Scientist: How can a small protein satisfy the backbone hydrogen bonds of an exposed strand edge while also covering the greasy helical surface beside it? That is the problem at this site on a MaoC-like domain-containing protein from Bacilli.

The target sequence is: MQVVSLKTIRFKVTEQDIESYAELSGDVNPIHLNPEYAKAHGFSGKVAHGMLTMAKVWGILANEFDNMQFPAVFRLHFQSPVYVGETVELTIEEEDCSITITGKVVKGKASL

The starting minibinder is: LNASKLGLPGGELELLRNSDNTYTLIIKLNGKIIFRKESIPPASIRVEGRKPNMSAEEVFKLLRSKGIDEKALEKYRKEAEAQ

The predicted pose of the binder on its target:
Amino acid sequence: MQVVSLKTIRFKVTEQDIESYAELSGDVNPIHLNPEYAKAHGFSGKVAHGMLTMAKVWGILANEFDNMQFPAVFRLHFQSPVYVGETVELTIEEEDCSITITGKVVKGKASL
Amino acid sequence: LNASKLGLPGGELELLRNSDNTYTLIIKLNGKIIFRKESIPPASIRVEGRKPNMSAEEVFKLLRSKGIDEKALEKYRKEAEAQ
């Protein structure tokens, strides 16, 4: 067994995050900003911007890597929407040459 | 519309280091490439964001530092300011 470390990380996309990201990015799609619109389109509430969620995950991974190397291969896959206000939990399993990310809404891999 | 779909089921991001030590970023939806940027310098993908909960401003800076569609990001910013 070659598991070097195992770490659980939690983060949340807040109302303030969504408002600020929409203003800065210009992505004002109503699935992110209007809960009635999101519900009419099959979601249980406002959906976080995918790029915002990706950047939060990336920031967590950058913190897990030493500042000397970023992975040669990084893949992230979204399995369900991330809702505004939802706590997202990720399990990060580091081995010598790879990182596996396991979570309910997001999963991924990184290879050094 | 396209960038909003990354966070939906079937959204996928890949970041690949090339042999010349630059990076290629690929975003897919249901297996189909919807965004691709090549030859991203390594300095553009290094992230100082250590916090688990990055602010939207930090996210925006992160995206720009990775070279992801900088023209579109600037266009979106100007459109948001005009509202």

Colleague: It needs backbone pairing and side-chain fit together. Every structure and outcome we discuss is predicted, and none comes from measurement.

Scientist: What does Val59Ala do in the binder's second helix?

Colleague: It scores above the start and becomes the parent sequence. Valine rests against target Tyr21, Leu52 and Ala55, whereas alanine only grazes the latter two. However, binder Phe60 now reaches target Tyr21, and binder Leu13 reaches target Trp58. The smaller side chain probably lets other residues settle closer.

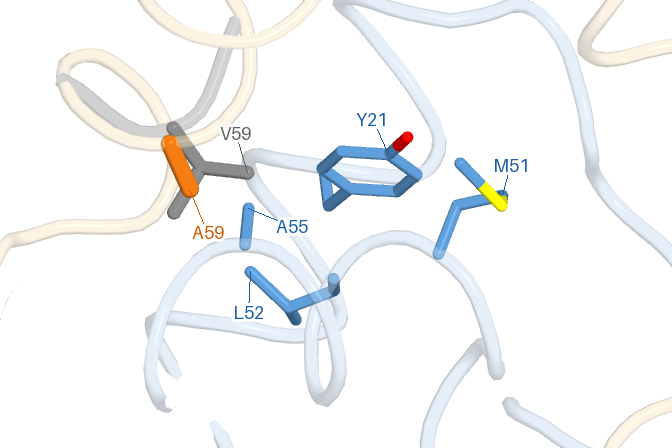
Val59Ala, with the old side chain gray, the new one orange, and target Tyr21, Met51, Leu52 and Ala55 blue. The close-ups each come from a single predicted structure, whose polar contacts are dashed; only those that persist from model to model count as bonds in the text.

Scientist: And Leu8Phe, in the loop before the first strand?

Colleague: That candidate scores about level, so leucine stays. The ring lies against target Gly50, Met54 and Phe78, where leucine has no consistent contact. Why this brings no benefit is unclear.

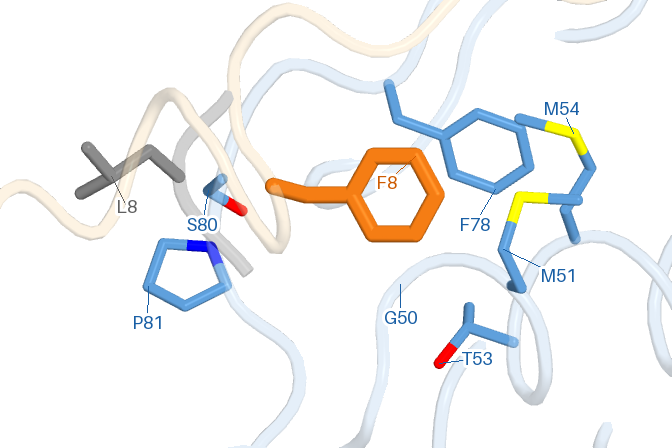
Leu8Phe with target Gly50, Met54 and Phe78.

Scientist: What about Asn53Tyr with Arg77Tyr?

Colleague: Together they score far below the parent sequence. Binder loop position 53 trades target Phe11 for Asn63, while position 77, in the third helix, lets go of target Asp27. Removing a positive charge near that aspartate may hurt, but either edit could be responsible.

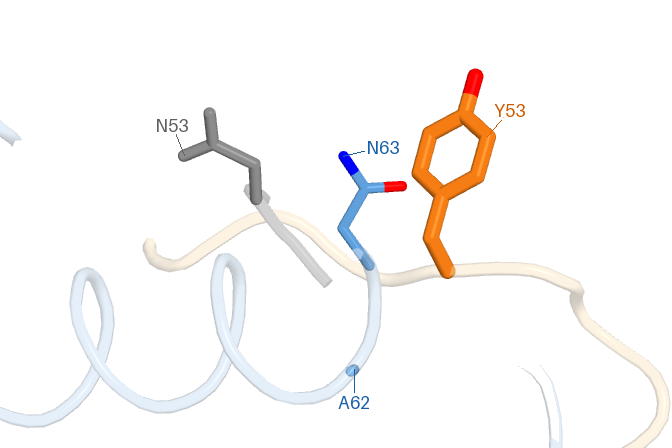
Asn53Tyr with target Ala62 and Asn63, the old binder overlaid on the new pose.

Scientist: How do Ala56Val and Tyr76Phe fare?

Colleague: They score far below the parent sequence, and the binder shifts. Its Ala56 nestles against target Asp17, Ser20 and Tyr21, with a backbone hydrogen bond to Asp17; valine sits by Leu52 and Ala55 instead. Binder position 76 loses target Gly50 and Met51. Crowding at 56 is plausible, though the missing hydroxyl could also matter.

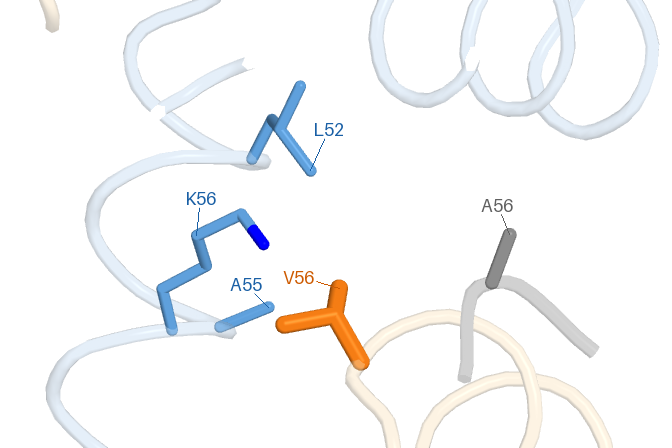
Ala56Val with target Leu52, Ala55 and Lys56, the old binder overlaid on the new pose.

Scientist: What happens with Leu13Ile, in the first strand?

Colleague: It scores far below the parent sequence. Leucine touches target Met54, Trp58 and Phe74 while its backbone pairs with Leu76. Isoleucine branches nearer the backbone and may fit poorly, but this candidate has no reliable modelled placement to inspect.

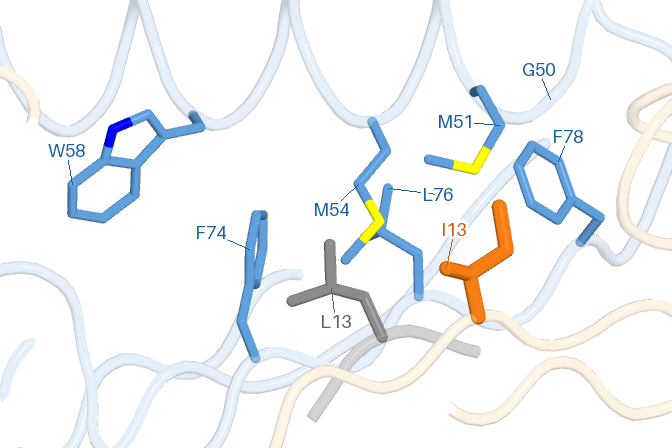
Leu13Ile with target Met54, Trp58, Phe74 and Leu76.

Scientist: And Phe60Lys, in the second helix?

Colleague: This one scores below the parent sequence. Phenylalanine covers target Tyr21, Leu24 and Ser25; lysine merely brushes Glu19 as the binder moves. A flexible, charged side chain seems a poor substitute on that largely nonpolar patch.

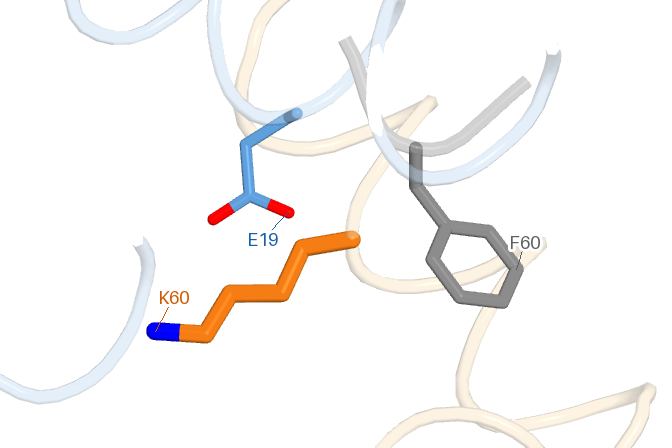
Phe60Lys with target Glu19, the old binder overlaid on the new pose.

Scientist: What does Leu13Val give?

Colleague: A candidate scoring below the parent sequence. Valine keeps the backbone bond to target Leu76 and the contact with Met54, but loses Trp58 and Phe74. Like isoleucine, it branches early, which suggests that leucine's shape matters here.

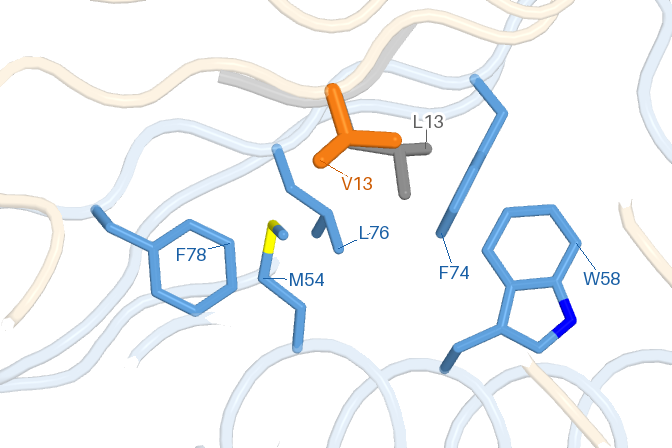
Leu13Val with target Met54, Trp58, Phe74 and Leu76.

Scientist: Suppose Leu13Ile comes with Glu57Phe?

Colleague: The pair scores below the parent sequence. In a shifted pose, isoleucine still pairs with target Leu76 and touches Met54, but exchanges Trp58 and Phe74 for Gly50, Met51 and Phe78. Binder position 57 leaves target Leu24 and hardly reaches Ala55. Neither replacement reproduces the original packing.

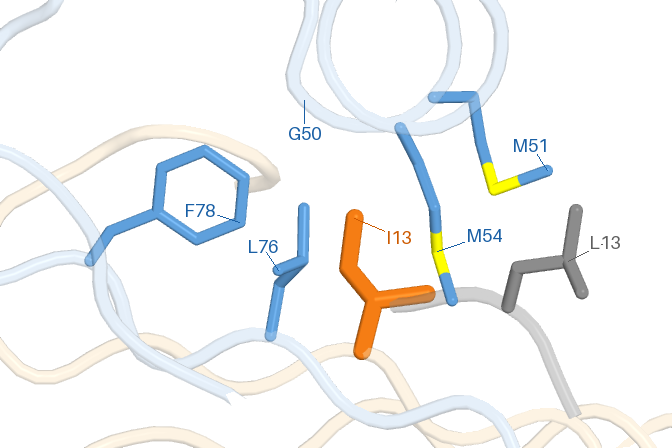
Leu13Ile with target Gly50, Met51, Met54 and Phe78, the old binder overlaid on the new pose.

Scientist: How about Ala56Asn?

Colleague: It scores below the parent sequence. The binder moves, and asparagine finds no lasting substitute for alanine's contacts with target Asp17, Ser20 and Tyr21. Taken with the valine candidate, this suggests there is little room, whatever the polarity.

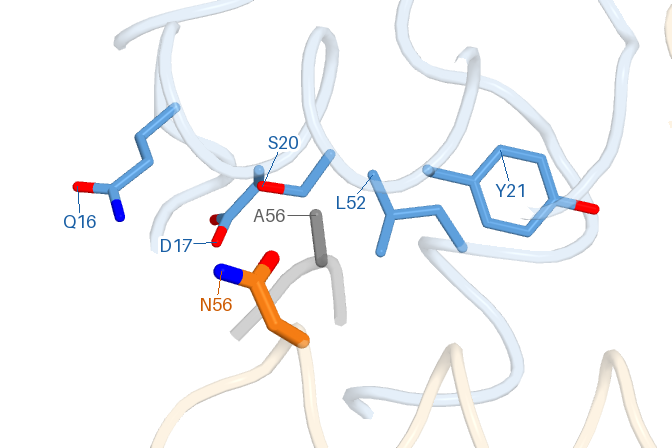
Ala56Asn with target Asp17, Ser20 and Tyr21.

Scientist: And Pro9Val, just before the first strand?

Colleague: Valine scores above proline and joins the parent sequence. It retains target Gln79 and Ser80 and adds Pro81, while binder Leu8 gains target Val47. Releasing proline's backbone constraint may help this loop follow the surface.

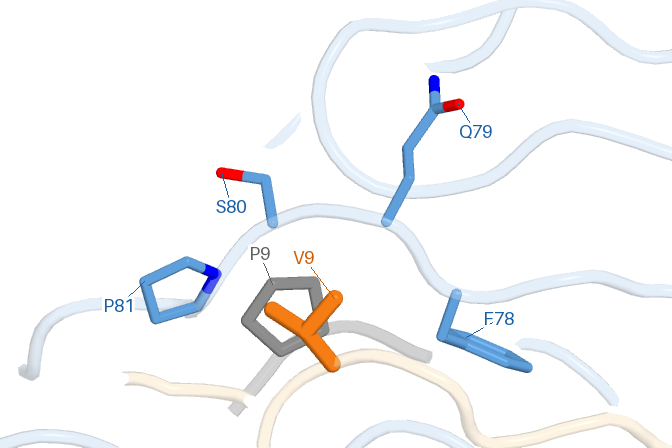
Pro9Val with target Gln79, Ser80 and Pro81.

Scientist: What comes of Gly10Trp with Leu62Phe?

Colleague: They score below the new parent sequence. Tryptophan hydrogen-bonds to target Gly50's backbone and touches Met51, but glycine's backbone pairing with Phe78 disappears. Binder position 62 keeps target Trp58 and loses Ala55. Disrupted strand pairing is a possible cause, although the two effects are entangled.

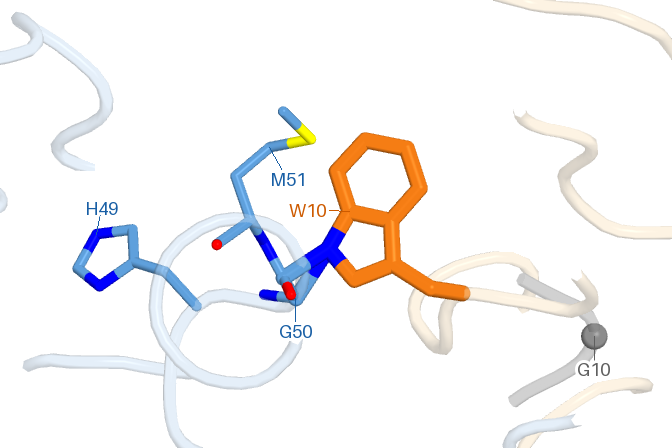
Gly10Trp with target His49, Gly50 and Met51, the old binder overlaid on the new pose.

Scientist: What about Leu73Trp, in the third helix?

Colleague: That scores below the parent sequence. Tryptophan adds target Gly50 to leucine's contact with Met51, but binder Tyr76 loses Met51, and binder Leu6 and Leu15 lose target Ile31 and Trp58, respectively. The large ring may displace other useful packing.

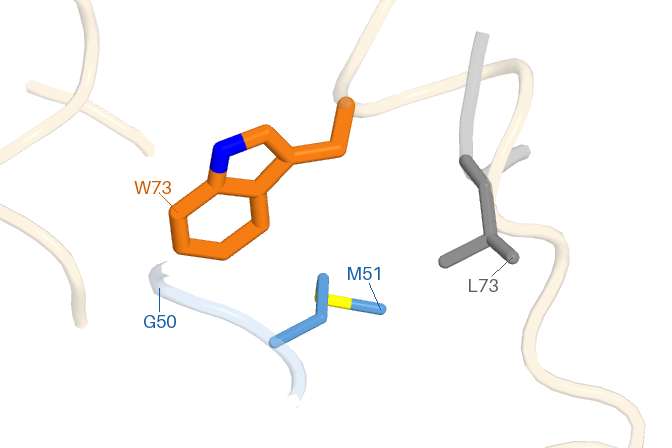
Leu73Trp with target Gly50 and Met51, the old binder overlaid on the new pose.

Scientist: And Gly10Val alone?

Colleague: Valine scores below glycine. It only skims target His77 and Phe78, and the backbone bond to Phe78 is gone. Both replacements here lose that bond, so glycine's small size or backbone freedom probably permits the pairing.

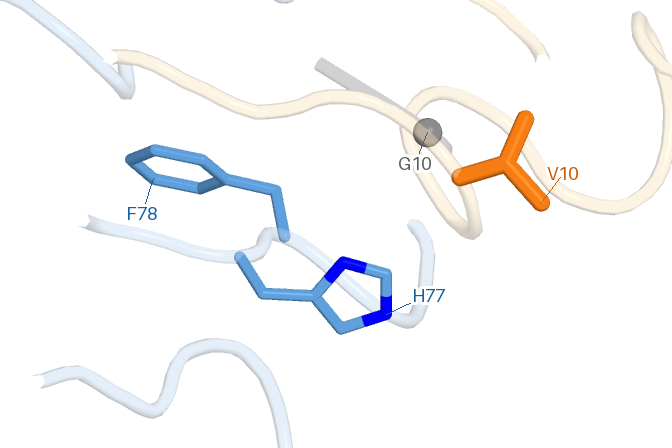
Gly10Val with target His77 and Phe78.

Scientist: How does Ser55Met with Arg77Leu compare?

Colleague: It scores far below the parent sequence. Serine's faint loop contact with target Asp17 and arginine's contact with Asp27 both vanish as the binder shifts. Both candidates replacing binder Arg77 fall steeply, which hints at its value, but each carries another edit.

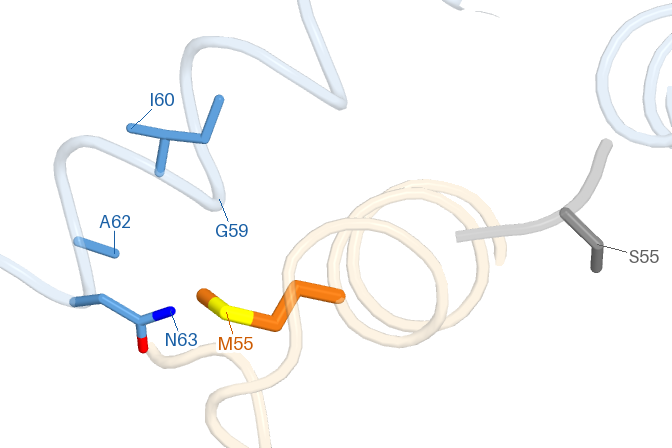
Ser55Met with target Gly59, Ile60, Ala62 and Asn63, the old binder overlaid on the new pose.

Scientist: What about Arg17Lys with Lys66Met?

Colleague: This candidate scores above the parent sequence, and both edits carry forward. In the first strand, lysine preserves backbone pairing with target Ala72 but gives up arginine's contacts with Gln69 and Phe70. In the second helix, methionine lies against target Trp58, as lysine does. Binder Ile45 gains a backbone hydrogen bond to that tryptophan, though binder Leu13 loses touch with it, and binder Arg46 forms a salt bridge with target Asp66. Uncharged methionine may suit the aromatic surface, but neither edit can take sole credit.

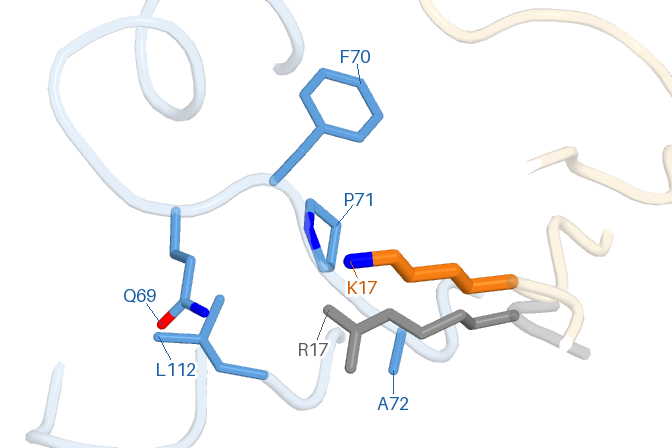
Arg17Lys with target Gln69, Phe70 and Ala72.

Scientist: And Met66Tyr?

Colleague: Tyrosine scores below methionine, which stays. It keeps contact with target Trp58 and hydrogen-bonds to it, while binder Ile45 loses its own bond. Tryptophan's ring has just one NH donor, so tyrosine may be competing with the binder's backbone.

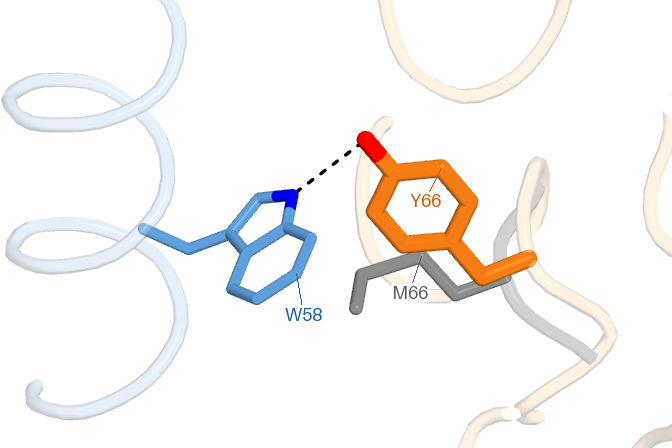
Met66Tyr with target Trp58.

Scientist: Which candidate is best overall?

Colleague: The one carrying Pro9Val, Arg17Lys, Val59Ala and Lys66Met. It scores far above the start, with a confidently predicted interface.

Its sequence is: LNASKLGLVGGELELLKNSDNTYTLIIKLNGKIIFRKESIPPASIRVEGRKPNMSAEEAFKLLRSMGIDEKALEKYRKEAEAQ

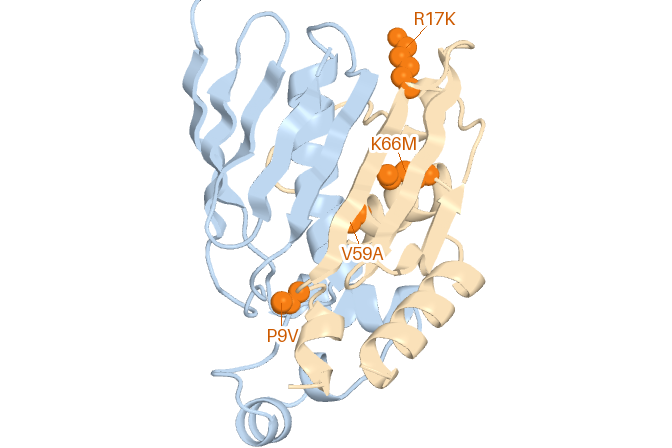
The whole final complex, with the target pale blue, the binder pale orange, and side chains that differ from the start as orange spheres.

Scientist: So what does this target want from a binder?

Colleague: The predictions favor a binder strand, running from Gly10 to Lys17, paired with the backbone of target Phe78, Leu76, Phe74 and Ala72. They prefer glycine at binder position 10, leucine at 13, and valine over proline at 9.

In the binder's second helix, they favor small residues at 56 and 59, and phenylalanine at 60 against target Leu24 and Ser25. Methionine at 66, introduced together with Lys17, covers target Trp58 while leaving it free to bond with the binder's backbone. Binder Arg77 near target Asp27 seems worth keeping, with less certainty.

They disfavor early branching at binder position 13, lysine at 60, tyrosine at 66, and extra bulk at 10, 56 or 73. A new contact tends not to improve predicted binding when it costs a backbone hydrogen bond or neighboring packing.